Researcher: The surface this nanobody covers spans helices and neighbouring strands of its target, a dehydrogenase from Bacillales.

The target sequence is MTLKWKIENSIFDSLFEADVWADSIANEMYAKLYDGYDTCDYKIAYGLAFRLAAIEEFRVITDNSIEDRYKVWVMPSTKGRIFQ

The starting nanobody is QVQLQESGGGLVQAGGSLRLSCTTSGFISSNTFISWFRQAPGEEREFVGAIQVRNGRPDYADSVKGRFTISRDNAKNTFYLQMNSLKTEDTAVYYCARLTFGNGSPLRFVWGQGTQVTVSS

The two are predicted to dock like this:
Amino acid sequence: MTLKWKIENSIFDSLFEADVWADSIANEMYAKLYDGYDTCDYKIAYGLAFRLAAIEEFRVITDNSIEDRYKVWVMPSTKGRIFQ
Amino acid sequence: QVQLQESGGGLVQAGGSLRLSCTTSGFISSNTFISWFRQAPGEEREFVGAIQVRNGRPDYADSVKGRFTISRDNAKNTFYLQMNSLKTEDTAVYYCARLTFGNGSPLRFVWGQGTQVTVSS
């Protein structure tokens, strides 16, 4: 299964702006516009991961194996899956 | 199992100061963030601030910037929230949280049990 990614290089100066942005990304991922988000701004990655963890349909996976690249993506949670 | 324990909450008069502690067990990797949240009755948890372990650089919510400071004990698994110039609207249960980014692994949030801060006028 191939994941759809949104990759961005924007960095926000403020935590508030990054958090507002992270909320918009979480909404787009909930709407299934893409499965993963790759950013160089840890503030966005943090806010995004926090929001996605609250969505019971998602299992949230993270990666920061490359310095200053923060990946956050989702897979269907086995908890609450219907067709099981 | 990683655990977090908050302490240092209490009753304080407006304009006063209080220091909260967050002690975490286990190894703290450079990919770890320690953050503080607060929750007043009937409200959602509000982000207060965070510190990235790798560089020690804190970030704060606008409502507390200039009044609150996040720091860590150089030798210990303890992080502090120094709260100065306290206002009645700072009254809440304060939680610390630990998040570590992995290498293609499931997200892990660890929450503390919270400590009550009450600011009287």

How do they meet?

Modeller: The binder's CDR3 runs along the target strand carrying Thr62, while CDR1, CDR2, CDR3 and framework residues share the target's helical Tyr42, Tyr46 and Phe50. Numbering is sequential along each chain, not by an antibody scheme. Every structure, gain and loss here is computed rather than measured.

Researcher: With the start as our baseline, is F101H+G102L a stronger predicted binder?

Modeller: No, far weaker. In the baseline, binder Phe101 nestles among target Ala45, Thr62, Asn64, Tyr70 and Val72, and binder Gly102 hydrogen-bonds through its backbone to target Thr62 and Asn64. The mutant cannot be placed reliably; a polar ring, crowding at the former glycine, or both may be responsible.

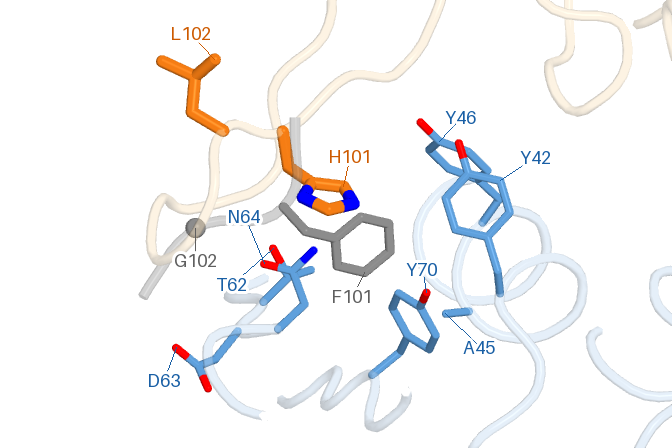
F101H+G102L, with old side chains gray, new ones orange, and target residues including Ala45, Thr62 and Tyr70 blue. These views use one predicted model apiece and draw its polar contacts as dashes; some don't hold up in repeat predictions, and the text doesn't count them.

Researcher: Could N31Y+L99Y boost binding?

Modeller: No, predicted binding falls sharply. Binder Asn31 in CDR1 ordinarily touches target Asn64, and binder Leu99 in CDR3 leans on target Tyr46. No dependable arrangement emerges with the tyrosines, which may be too bulky.

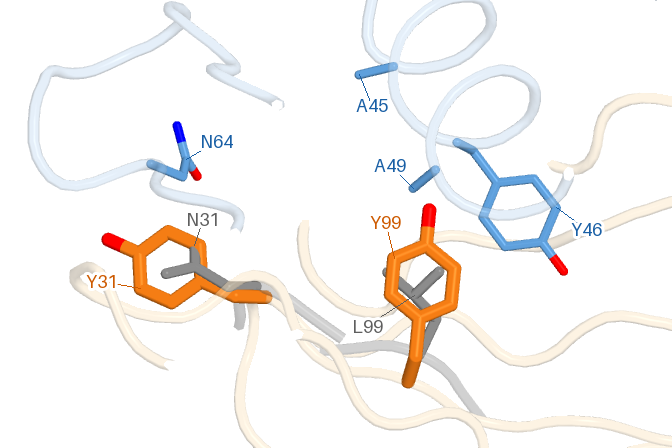
N31Y+L99Y beside target Tyr46, Ala49 and Asn64.

Researcher: Does D59S+F101W show enhanced affinity?

Modeller: No, its computed affinity is diminished. Binder Trp101 adds contacts with target Ala49 and Asp63, including a hydrogen bond to the latter's backbone. However, shortening binder Asp59 in CDR2 removes its hydrogen bond to target Tyr42 and loosens contact with target Leu15, which may outweigh the additions.

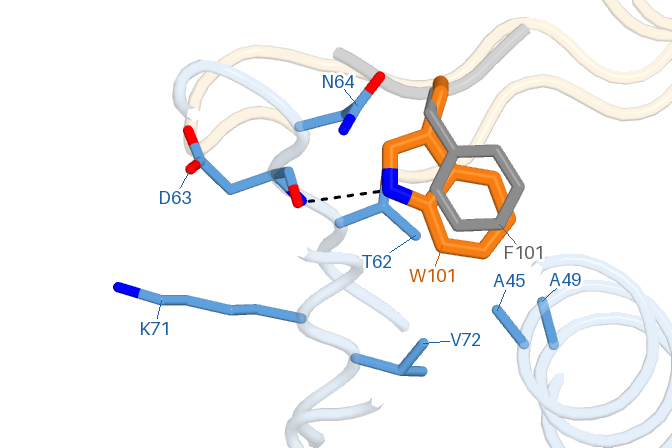
F101W among target Ala45, Ala49, Asp63 and Val72.

Researcher: Does N103L+G104R weaken binding?

Modeller: Yes, it is predicted to. Binder Asn103 only grazes the target, but binder Gly104 makes backbone hydrogen bonds to target Thr62 and Asp63. Arginine may disturb this stretch of loop, although the mutant's placement is uncertain.

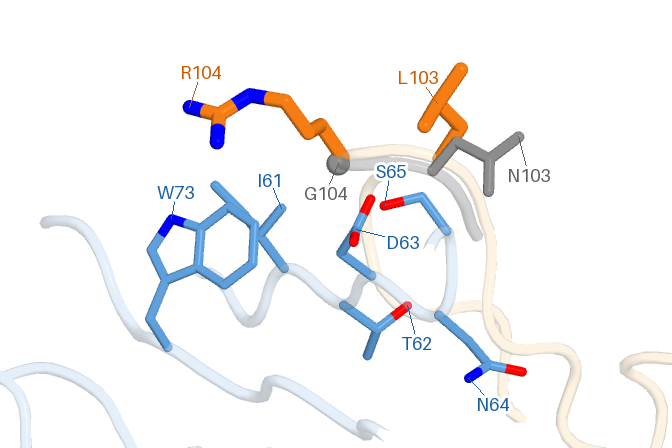
N103L+G104R near target Thr62, Asp63 and Ser65.

Researcher: Is binding diminished in R57Y+G104D?

Modeller: Yes, modelled binding is diminished. Binder residue 57 merely brushes target Tyr42 either way. Binder Asp104 loses the glycine's hydrogen bonds and holds no lasting contact, perhaps because target Asp63 repels it.

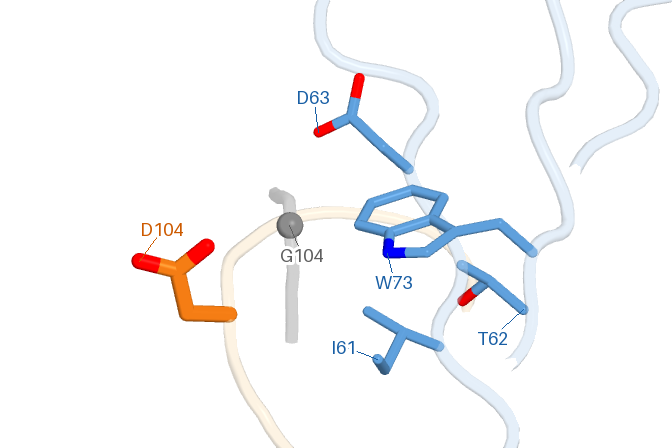
G104D beside target Thr62, Asp63 and Trp73.

Researcher: Is Q52W+G104P a stronger binder than the baseline?

Modeller: Yes, it is predicted to be far stronger, and it becomes the baseline. In CDR2, binder Trp52 exchanges glutamine's hydrogen bond to target Tyr70 for packing against target Tyr42 and Tyr70. Binder Pro104 gives up glycine's hydrogen bonds and rests on target Asp63 and Trp73. Target Tyr42 now hydrogen-bonds to binder Asn55 instead of Asp59, and binder Leu107 reaches target Ala53. Aromatic packing and a stiffer loop could both help, but their shares cannot be separated.

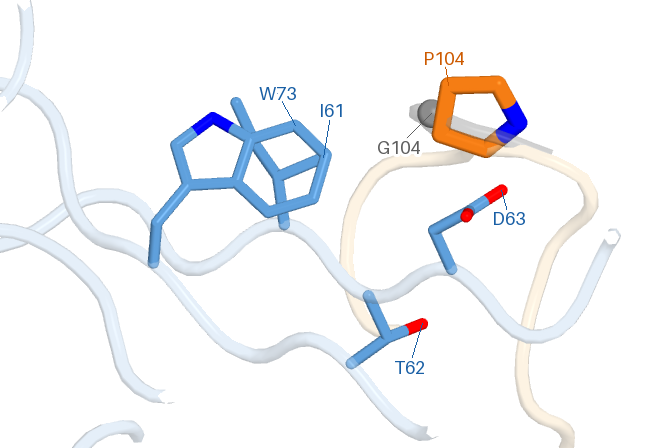
G104P with target Ile61, Thr62, Asp63 and Trp73.

Researcher: Could N31P+L99K boost binding over this new baseline?

Modeller: No, a large drop is expected. The original residues contact target Asn64 and Tyr46, respectively, and the mutant has no trustworthy pose. Proline may distort CDR1, while lysine would bring charge into a largely nonpolar patch.

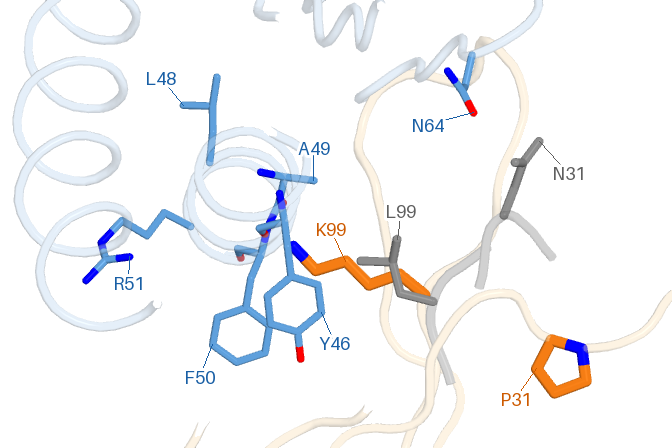
N31P+L99K laid onto the baseline's pose, near target Tyr46, Phe50 and Asn64.

Researcher: Does N103D+P106Y show enhanced affinity?

Modeller: No, predicted affinity is greatly diminished. In this baseline, binder Asn103 lies against target Ser65, while binder Pro106 skims target Arg59, Val60 and Ile61. The mutant's contacts are unresolved and offer no explanation, though the proline may help shape CDR3.

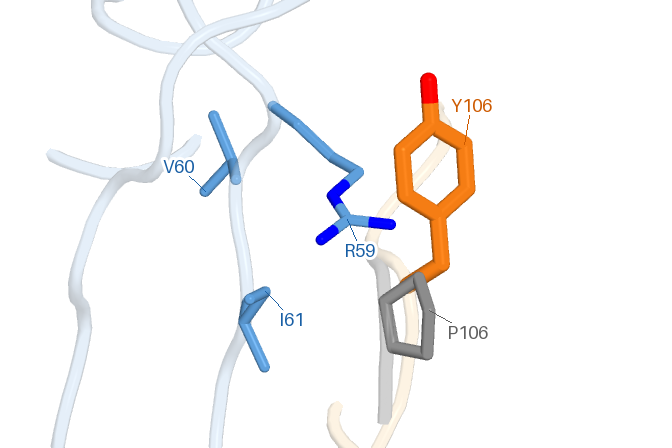
P106Y beside target Arg59, Val60 and Ile61.

Researcher: Does N55Y+G102L weaken binding?

Modeller: Yes, severely, in the prediction. Both substitutions replace hydrogen-bonding residues: binder Asn55 serves target Tyr42, and binder Gly102 serves target Thr62 and Asn64. As with the earlier G102L mutant, no convincing complex appears, hinting that this position needs glycine's small size or backbone freedom.

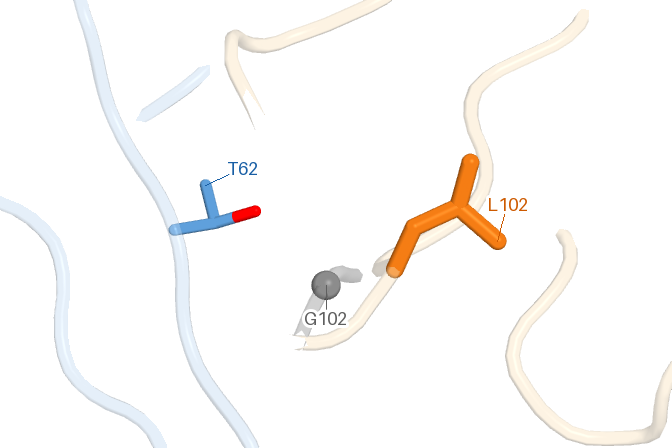
G102L next to target Thr62.

Researcher: Is binding diminished in F101Y+S105H?

Modeller: Yes, computed binding is much diminished. Baseline Phe101 sits against target Ala45 and Thr62, and binder Ser105 pairs backbones with that same threonine. An added hydroxyl may be hard to bury, but the mutant's geometry is too uncertain to tell.

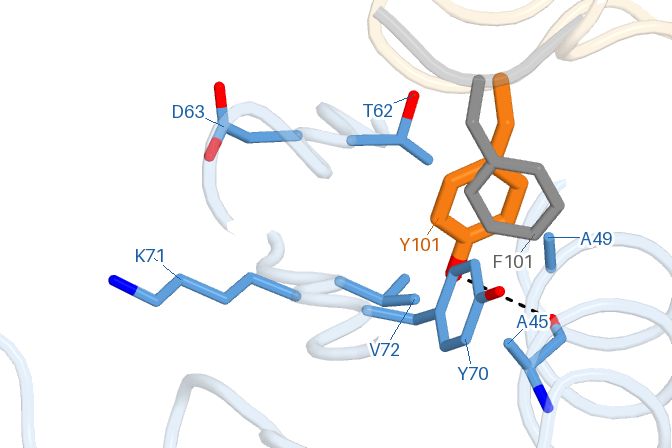
F101Y among target Ala45, Thr62, Tyr70 and Val72.

Researcher: Is F33Y+R54L a stronger binder?

Modeller: No, it is modelled as far weaker. Binder Phe33 normally bridges target Tyr42 and Tyr46, and binder Arg54 hydrogen-bonds to target Asn64. Leucine's side chain cannot make that bond, and the hydroxyl might crowd the aromatic cluster; no reliable pose settles the matter.

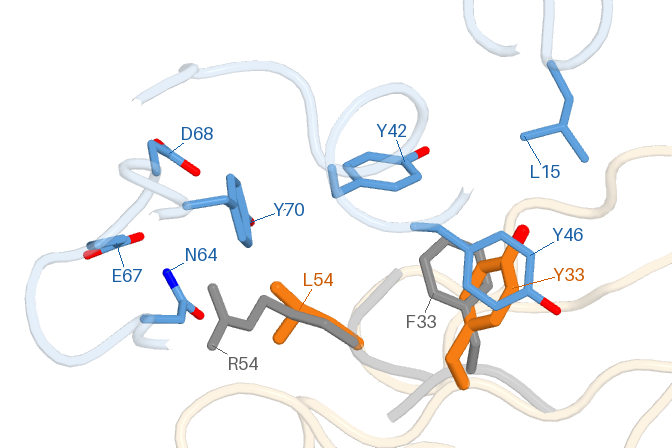
F33Y+R54L laid onto the baseline's pose, with target Tyr42, Tyr46 and Asn64.

Researcher: Could S35T+N55S boost binding?

Modeller: No, it is expected to reduce it. Binder Thr35 keeps serine's hydrogen bond to target Tyr46 and adds packing there, while binder Phe101 gains target Tyr46 and Val72. Binder Ser55, however, seems too short to retain the bond to target Tyr42, a plausible source of the loss.

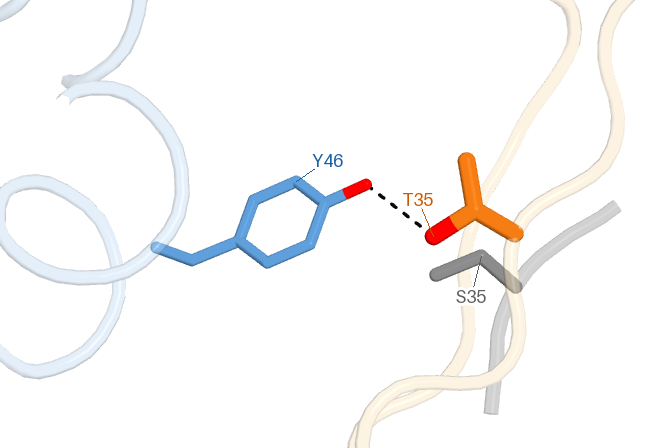
S35T beside target Tyr46.

Researcher: Does P106S+F109H show enhanced affinity?

Modeller: No, modelled affinity is far lower. Binder Phe109 lies against target Phe50, whereas binder Pro106 hardly meets the target. The mutant finds no clear position, possibly because histidine is too polar for that patch or serine loosens the loop.

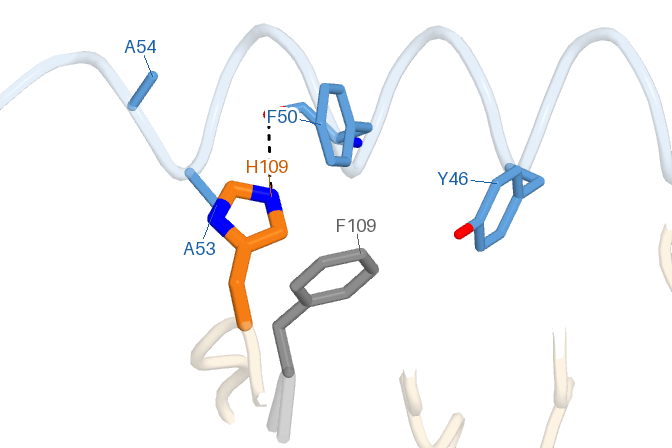
F109H near target Tyr46, Phe50 and Ala53.

Researcher: Does L99F+N103Q weaken binding?

Modeller: Yes, the predicted loss is large. Binder Phe99 retains target Tyr46 and adds Ala49, but binder Gln103 leaves target Ser65 and only grazes Thr62. Binder Asn31 also loses target Asn64. A rigid ring at 99 might displace the surrounding loops.

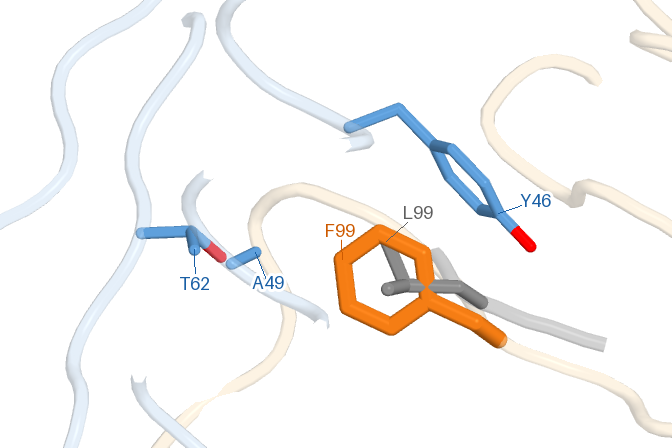
L99F with target Tyr46, Ala49 and Thr62.

Researcher: Is binding diminished in F101L+S105Q?

Modeller: Yes, computed binding drops steeply. Binder Leu101 keeps target Thr62 but loses Ala45, and binder Gln105 lacks serine's backbone bond to target Thr62. Binder Gly102 gains a backbone bond to target Asp63, while binder Asn103 leaves target Ser65. Together these suggest that CDR3 shifts on the strand.

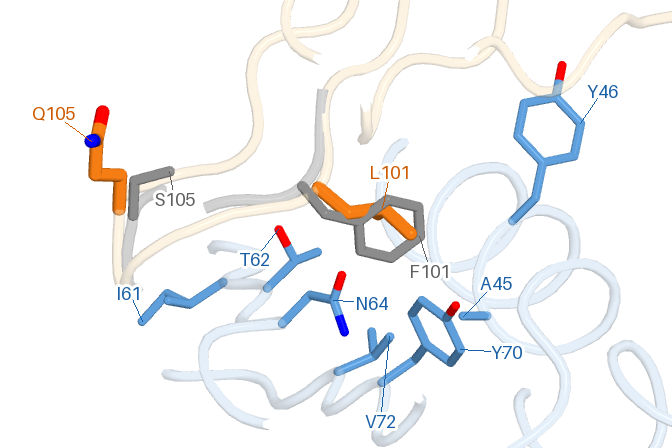
F101L+S105Q near target Ala45, Ile61 and Thr62.

Researcher: Is R57G+S105F a stronger binder?

Modeller: No, far weaker by prediction. Removing binder Arg57 eliminates a like charge near target Lys43, but also a hydrogen bond to target Asp13's backbone. Binder Phe105 loses the pairing with target Thr62 and scarcely reaches Ile61. Links from binder Asn55, Gly102 and Asn103 to target Tyr42, Asn64 and Ser65, respectively, also disappear, suggesting widespread disruption.

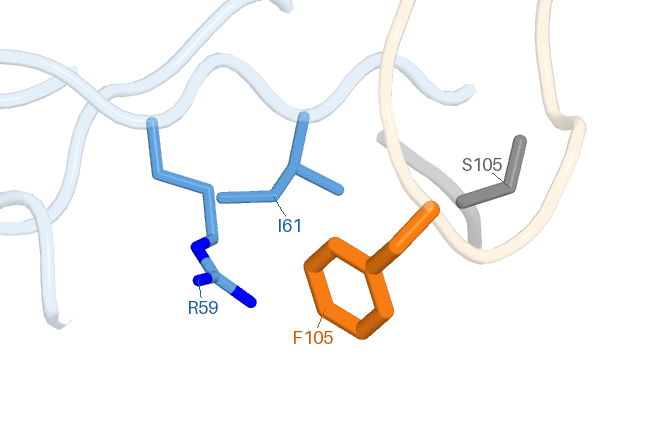
S105F near target Arg59 and Ile61, with the old binder laid onto the new pose.

Researcher: Could D59Y+P104N boost binding?

Modeller: No, modelled binding declines. Binder Tyr59 keeps target Leu15, adds target Lys43 and hydrogen-bonds to target Tyr42. Binder Asn104 restores backbone bonds to target Thr62 and Asp63 while still touching Trp73, but binder Leu107 loses target Ala53. These mostly richer contacts do not explain the decline; proline's rigidity may matter more.

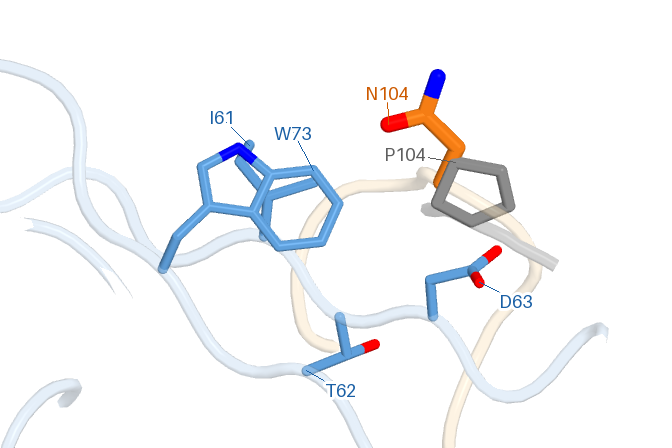
P104N beside target Thr62, Asp63 and Trp73.

Researcher: Does L99M+F109L show enhanced affinity?

Modeller: Yes, predicted affinity is enhanced, and both substitutions are kept. Binder Met99 extends leucine's contact with target Tyr46 to Ala49 and Phe50, and the smaller binder Leu109 still meets target Phe50. Binder Phe101 gains target Tyr46, Ala49 and Asn64, although binder Leu107 loses target Ala53. Flexible, uncharged methionine may fit where rings and lysine do not, but neither substitution is seen alone.

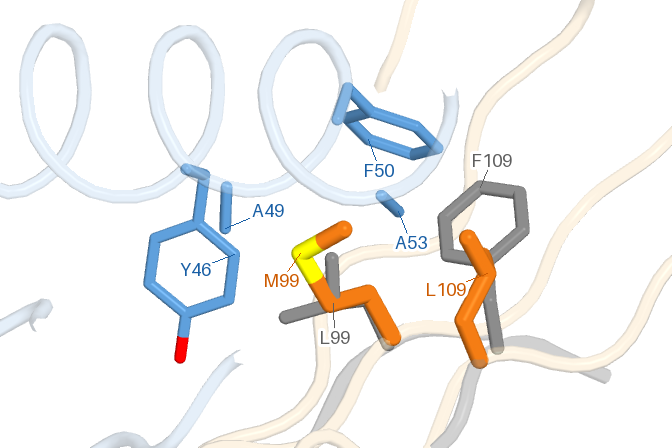
L99M+F109L with target Tyr46, Ala49, Phe50 and Ala53.

Researcher: Which design is best overall?

Modeller: Q52W+L99M+G104P+F109L, which is predicted to bind far better than the start, with a confidently modelled interface.

Its sequence is QVQLQESGGGLVQAGGSLRLSCTTSGFISSNTFISWFRQAPGEEREFVGAIWVRNGRPDYADSVKGRFTISRDNAKNTFYLQMNSLKTEDTAVYYCARMTFGNPSPLRLVWGQGTQVTVSS

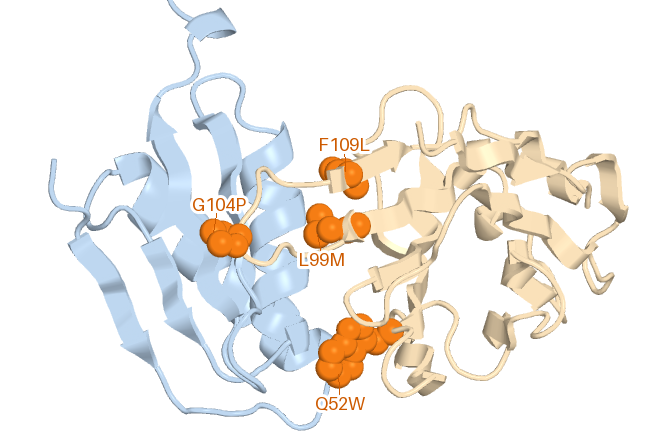
The final complex, with the target pale blue, the binder pale orange, and the Q52W+L99M+G104P+F109L side chains as orange spheres.

Researcher: What does this target want from a binder?

Modeller: The predictions favor nonpolar cover for its aromatic residues: binder Phe33 and Trp52 around target Tyr42, flexible Met99 across target Tyr46 and Phe50, and binder Leu109 with framework Phe37 and Trp111 around target Phe50. Binder Arg54 and Asn55 supply hydrogen bonds alongside.

In the binder's CDR3, they favor Phe101 wedged between the target's helix and strands, a minimal Gly102 and a rigid Pro104, with Ser105 and Leu107 pairing backbones with target Thr62 and Val60.

Because the substitutions come in pairs, the cautions are tentative. The predictions argue against replacing binder Phe101, Gly102 or Pro106, enlarging Ser105, placing a ring or lysine at 99, or putting charge at 104. Extra contacts are no guarantee of better predicted binding, especially when existing ones are lost in exchange.